The target is a lipid/polyisoprenoid-binding YceI-like domain-containing protein from Actinomycetota, with the sequence: MTAPSSELAPLPLVPGTWTLDTAHSSVTFQIRHLGVTNVRGRFDTFSATLAVGESLQSVAVDASIDLASINTNQADRDAHLRSTDFFDLAAHPAMTFVSTSISGSGEEYELTGDLSINGVTKPVTFAVEFYGVDTHPADGRVRSGFSATGEIKRSDYGINFNMPLGAGKLALADKVKIELDLQFIAP

The starting design is a 67-residue minibinder: SEDERIEAITEKVVEIAKGMSNEELENFIDKIAYKFLATKDPVKKKLYLNMHKRLAKAFQEQVRRDQ

Predicted starting complex, target first:
């Protein structure tokens, strides 16, 4: 008889399907531009569910992000980002994430899943911080809080737009950093 | 020559850009990129690409000086 390790301990959340509180959540990204600055943006329309079972390995996260909701606070850039230089919105209007595994314990986890953009699916791992639970005073409902960070290479998804700067340098980096702040509402 | 005219115009634009803040210059570089993407005129395309490269170099130098 062995006790489960701390890496197998379930999330300290009531079992069931937790639904993302989009009003108190954010999906943001940043990318290096011109070598010396960052362009930051967000997606304004998204949804997710967090399924919690009896073990850590029963955790399932499903997310969908409306790519047309991309927002860098500059209209011309946002119009260009919605073009086929970046996304195939006609065929694949949503970016999706379907988790495949989770590890960790306490307040720190790694969540791996399949990220799909433009019909291309690749695994990605997020570093997740769990903040615990609290009851929201306005509606009396329990919320769980998380932050997560990850990164992708946009070229892995066929997003290759760039502007040459000379000497083999390019205006836009390949690496995209992803930062998430998430609250889920209890079942 | 076409190349000399392109270079002369580019040098004037880079000189004007020296008066811009980091934010103004980054926005201006983006506008030049969108002009490059929009035009079908091969002479203008070459001009805008040359301007974009030179302005980006000037911006990088300006940001480093401000650090």

The site has three parts. On the target, a strand-and-loop patch offers H33, L34, V36 and T37, a polar helix presents D76, R77 and H80, and a largely hydrophobic loop stretch includes F161, M163, P164 and L165. The binder meets them with its second and third helices. All structures and outcomes here are computed predictions, plausible but unverified by measurement.

After the changes Y34K and F36M in the binder's second helix, does binding go down? Yes, it is predicted to fall. Originally, binder Y34 rests against target D76 and H80, and binder F36 against target M163. Without the two rings, the variant has no dependable placement. Lost aromatic packing is a reasonable explanation, though either change could be responsible. The starting design remains the baseline.

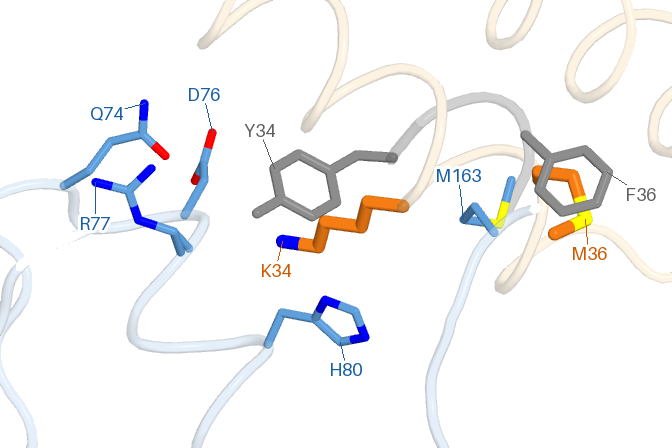
Y34K and F36M near target D76, R77, H80 and M163, with old side chains gray, new ones orange and target residues blue. Dashes in these pictures mark polar contacts in a single prediction; some don't hold up in repeat predictions, and the text doesn't count them.

Would you expect E26D with H52N to help the binder engage the target? No, the pair is predicted to hinder it. Binder E26, in the second helix, hydrogen-bonds to target H33, while binder H52, in the third, touches target M163. Aspartate keeps the charge but shortens the reach, and asparagine offers less surface than a ring. Either could matter, but the variant's position is too uncertain to tell. Neither change is kept.

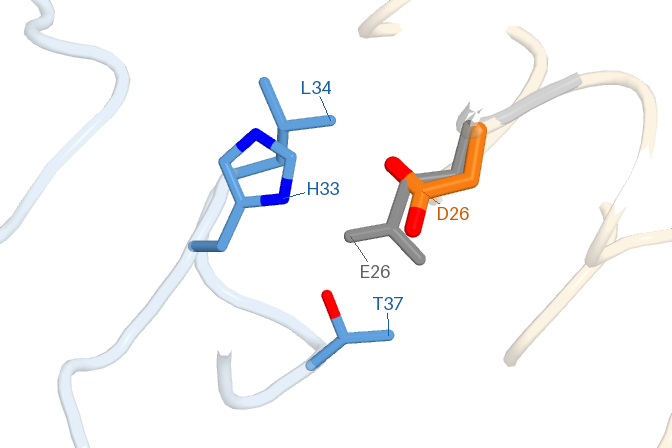
E26D beside target H33, L34 and T37.

Where does N27L with F59Y belong: stronger binder, weaker binder or no change? Essentially no change is predicted. Binder N27, in the second helix, only grazes target Q74, whereas leucine settles against it. At position 59 in the third helix, tyrosine preserves the ring's contacts with target L34, V36 and T37 and adds a hydrogen bond to T37. The added contacts bring no evident benefit, perhaps partly because a hydroxyl must give up water to bond. The baseline stands.

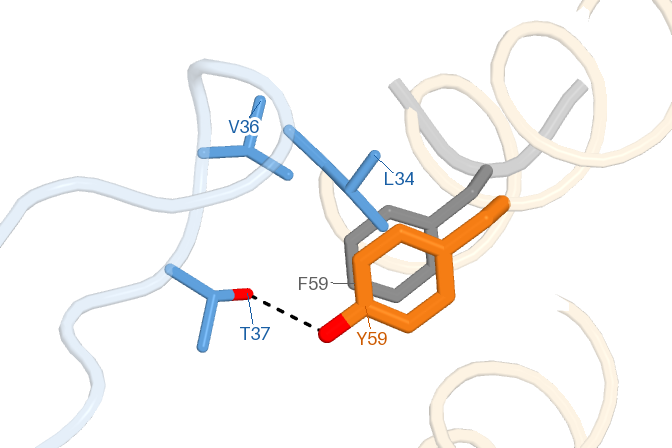
F59Y beside target L34, V36 and T37.

Could F59Q with R64L weaken the interaction? Yes, and the predicted loss is large. In the baseline, binder F59 covers target L34, V36 and T37, while binder R64, further along the helix, merely brushes V36. The variant cannot be placed reliably. Putting a polar amide on that mostly nonpolar patch seems the likelier cause, although neither change is tested alone. Both are dropped.

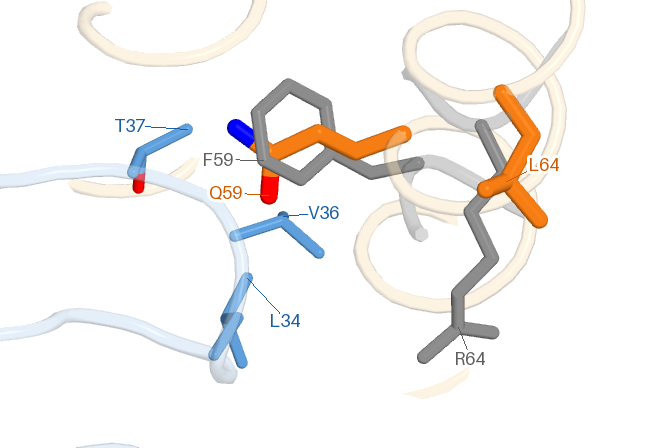
F59Q and R64L with target L34, V36 and T37.

Which binds more tightly, the baseline or a variant with H52W and K53Q in the third helix? The variant does, according to the prediction. Where the histidine touches only target M163, tryptophan reaches target L34, M163, P164, L165 and A171, so its broad ring links two hydrophobic parts of the site. Binder K53 lies along target P164, L165 and G166, whereas glutamine hydrogen-bonds to the P164 backbone and stays against L165.

Elsewhere, binder R64 settles onto target V36, and binder E26 loses its hydrogen bond to target H33. The wider packing and the new backbone bond may both contribute, and this variant becomes the baseline.

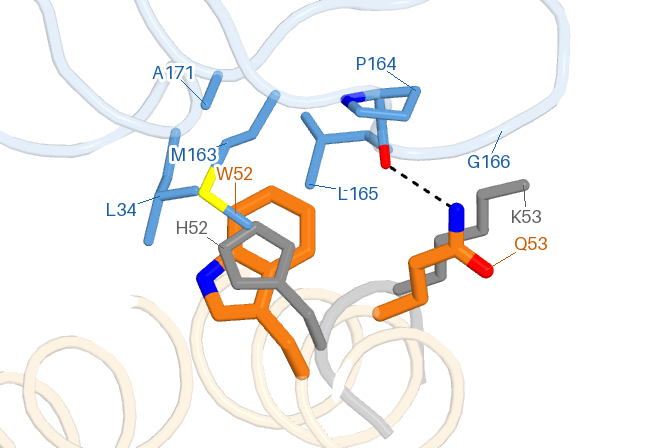
H52W and K53Q among target L34, M163, P164, L165, G166 and A171.

Does binding drop after Q53I and Q67Y? Yes, predicted binding drops sharply, and no trustworthy arrangement emerges. Isoleucine's side chain cannot reproduce the hydrogen bond from binder Q53 to the backbone of target P164. Binder Q67, at the chain's end, has no lasting target contact, so suspicion falls mainly on position 53, without proof. The baseline is unchanged.

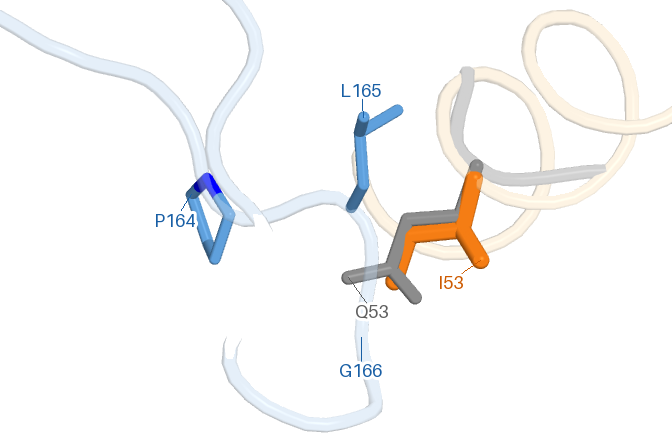
Q53I, laid onto the earlier design's pose, near target P164, L165 and G166.

Should Q53Y alone help the binder engage? No, it is expected to hinder engagement severely. Glutamine's fit against target P164 and L165 gives way to a complex with no well-defined geometry. Tyrosine can donate a hydrogen bond too, but its hydroxyl sits at the end of a rigid ring, probably poorly placed for this backbone. Binder Q53 stays.

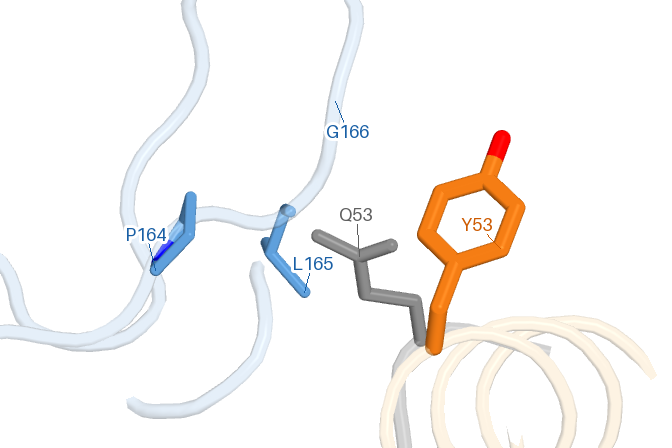
Q53Y next to target P164, L165 and G166.

Which bin takes Q53E: stronger, weaker or unchanged? Weaker, by a wide predicted margin. Glutamate has almost glutamine's shape, yet it loses the backbone bond and the contact with target L165, and only skims target P164. A backbone carbonyl needs a donor, which an amide supplies and a carboxylate does not. That, along with the cost of a charge beside a nonpolar loop, probably explains the loss. Glutamine is retained.

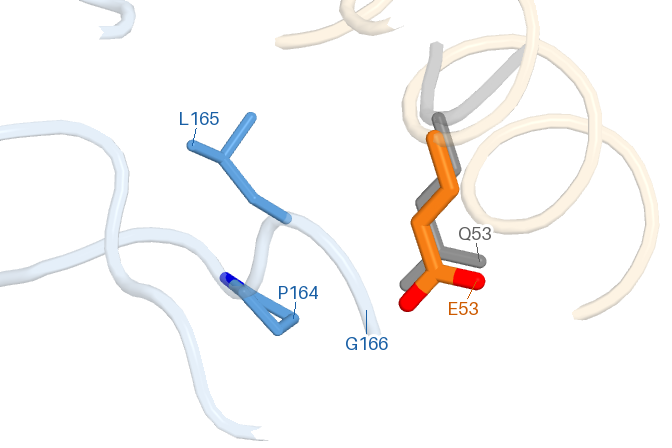
Q53E next to target P164, L165 and G166.

Might Y34H weaken the interaction? Yes, the modelled interaction is much weaker. In this baseline, binder Y34 spans target D76, R77 and H80, while histidine reaches only D76. The smaller, more polar ring apparently covers too little of the target helix, which would also fit the earlier loss involving lysine here. The change is discarded.

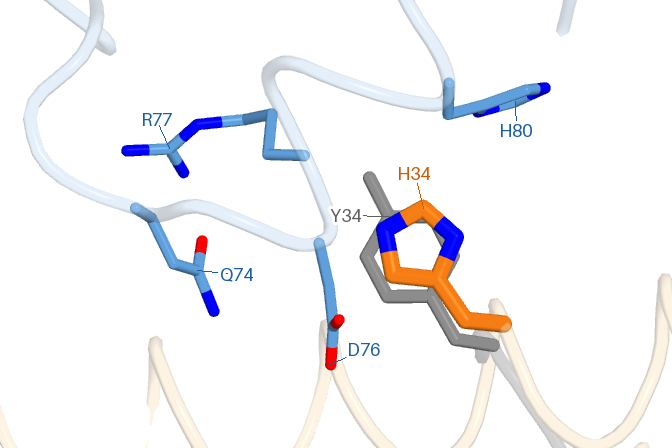
Y34H facing target Q74, D76, R77 and H80.

Between the baseline and a variant with W52T and A56M, which holds the target more tightly? The baseline is predicted to, by far. Threonine is too small to span target L34 and the loop around M163 as binder W52 does. One helical turn away, binder A56 already touches target L34, so methionine may crowd that spot. With the variant's placement unresolved, the two effects cannot be separated, and neither change carries forward.

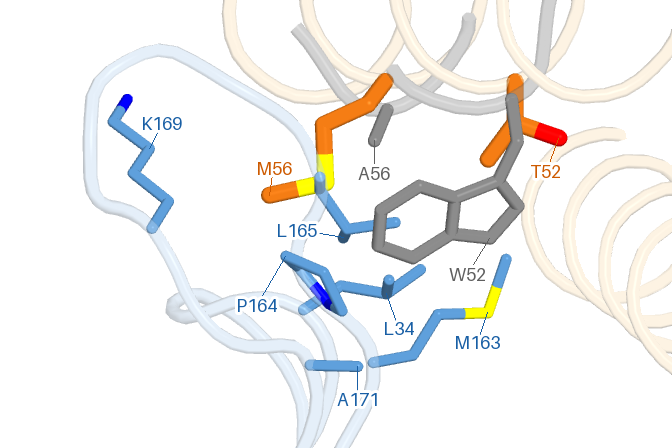
W52T and A56M among target L34, M163, P164, L165 and A171.

With A33L and A58L, does binding go down? No, it is predicted to go up. At binder position 33, in the second helix, both alanine and leucine touch target M163, and leucine may fill the space better. Binder position 58 makes no persistent target contact either way, so any effect there is presumably indirect. Meanwhile binder W52 loses contact with target P164, and binder Q53 with target L165. The contacts alone do not explain the gain, but both changes enter the baseline.

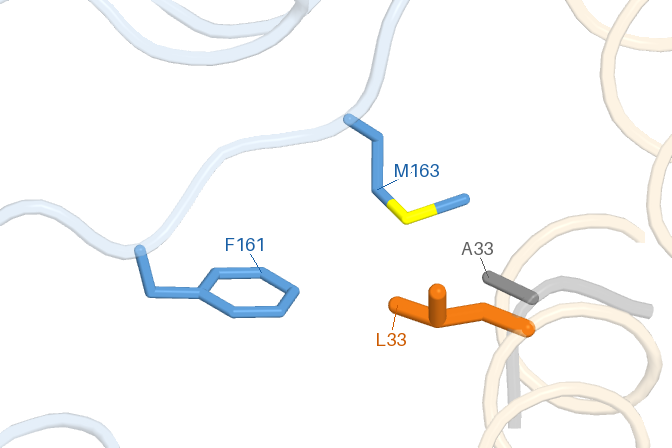
A33L near target F161 and M163.

Would you expect L33M to improve engagement? Yes, it is predicted to help. Leucine contacts target M163, while methionine reaches both M163 and F161, and binder W52 regains target P164. A flexible, unbranched side chain seems to follow this hydrophobic surface more closely. As the only change, it earns the credit, and the baseline now carries M33.

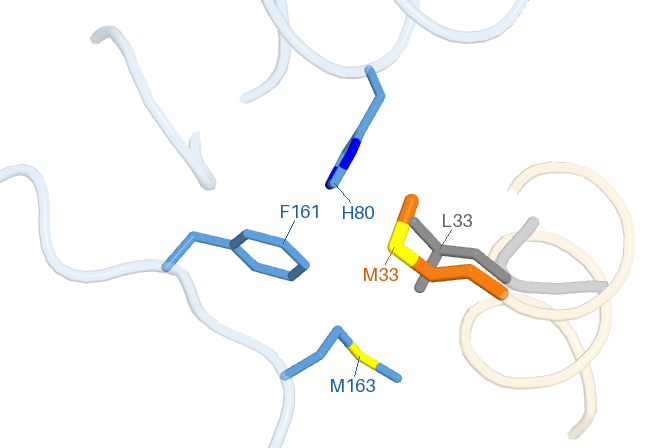
L33M near target H80, F161 and M163.

How would you sort Q60M: stronger, weaker or no change? The computed result is about level. Binder Q60, in the third helix, hydrogen-bonds to the backbone of target L34 and leans on target V36. Methionine gives up the bond but lies against both residues, so nonpolar contact plausibly compensates. The baseline keeps glutamine.

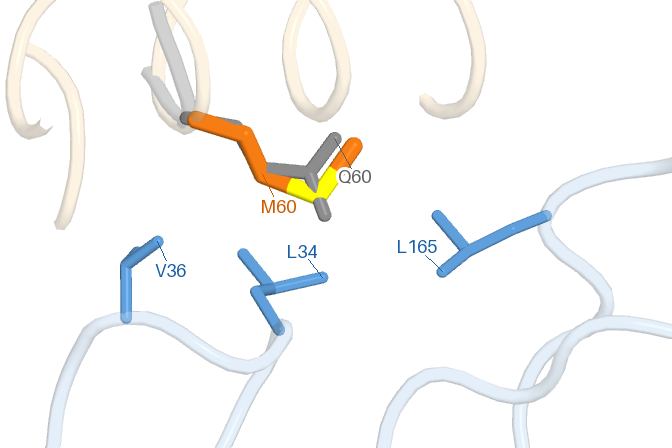
Q60M alongside target L34, V36 and L165.

Could M33I with L37F loosen the interaction? Yes, it is predicted to loosen greatly, leaving no convincing bound arrangement. In the baseline, binder M33 and L37 sit a turn apart and share target F161, with M33 also touching target M163. Isoleucine branches close to the backbone and phenylalanine adds rigid bulk, so either might spoil that shared fit. Both are set aside.

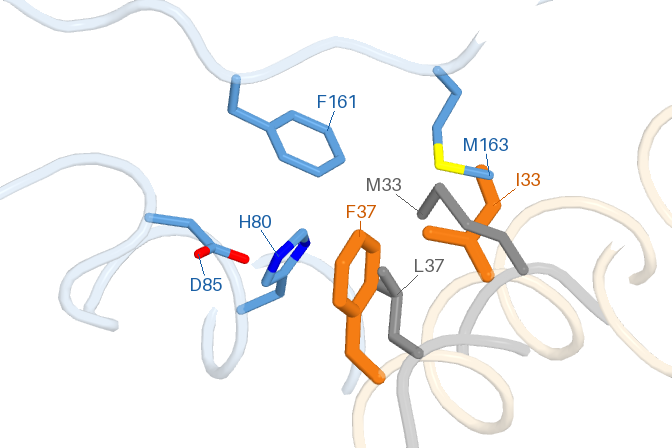
M33I and L37F with target H80, D85, F161 and M163.

Which binds more tightly, a variant with Y34F and Q60V or the baseline? The prediction favors the baseline. Phenylalanine still meets target D76, R77 and H80, so those contacts reveal no cost for removing the hydroxyl. Valine keeps target V36 but loses the bond to target L34, without the replacement packing that methionine offers. Binder M33 also loses target F161, and binder W52 loses target P164. The interface may shift as a whole, and neither change can be singled out.

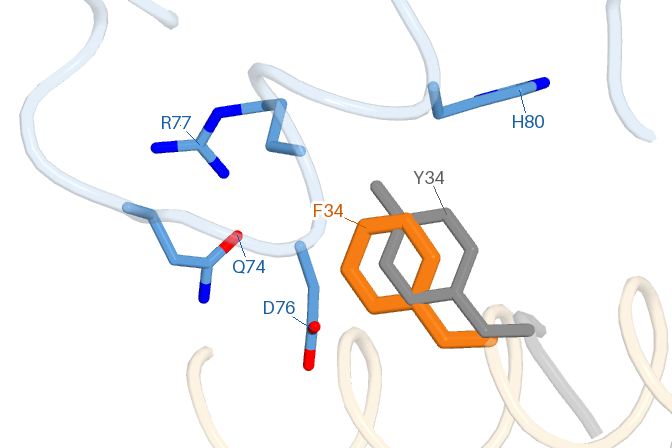
Y34F facing target Q74, D76, R77 and H80.

The best design therefore carries A33M, H52W, K53Q and A58L relative to the start. It is predicted to bind far better, with a confidently modelled interface, and its sequence is: SEDERIEAITEKVVEIAKGMSNEELENFIDKIMYKFLATKDPVKKKLYLNMWQRLAKLFQEQVRRDQ

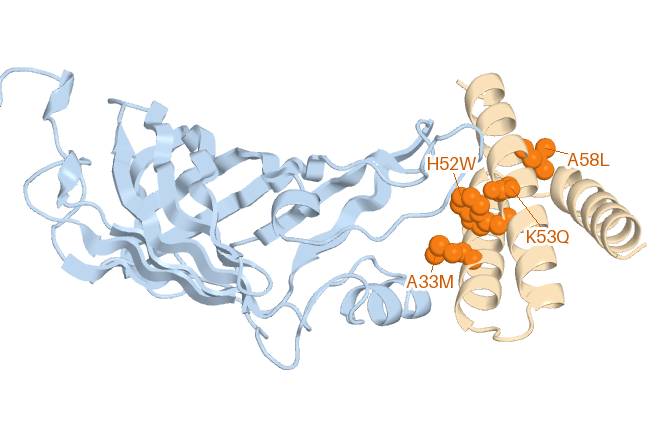
The whole final complex, with the target pale blue, the binder pale orange and side chains that differ from the start as orange spheres.

What does this target want from a binder? The predictions favor well-fitted hydrophobic coverage of its loop: tryptophan at binder position 52, bridging to target L34, and flexible methionine at 33, against target F161 and M163, supported by binder F36, L37 and L49. At binder position 53 they favor a neutral amide that can donate to the target's P164 backbone. Against the target helix they favor binder Y34, alongside a salt bridge from binder D30 to target R77 that no variant tests.

On the patch around target V36, the predictions favor an aromatic ring at binder position 59 and either glutamine or methionine at 60. They argue against glutamate or tyrosine at 53 and histidine at 34. Less certainly, because the changes come in pairs, they also discourage shrinking 52, removing the ring at 59, enlarging 37 or 56, and placing beta-branched side chains at 33, 53 or 60.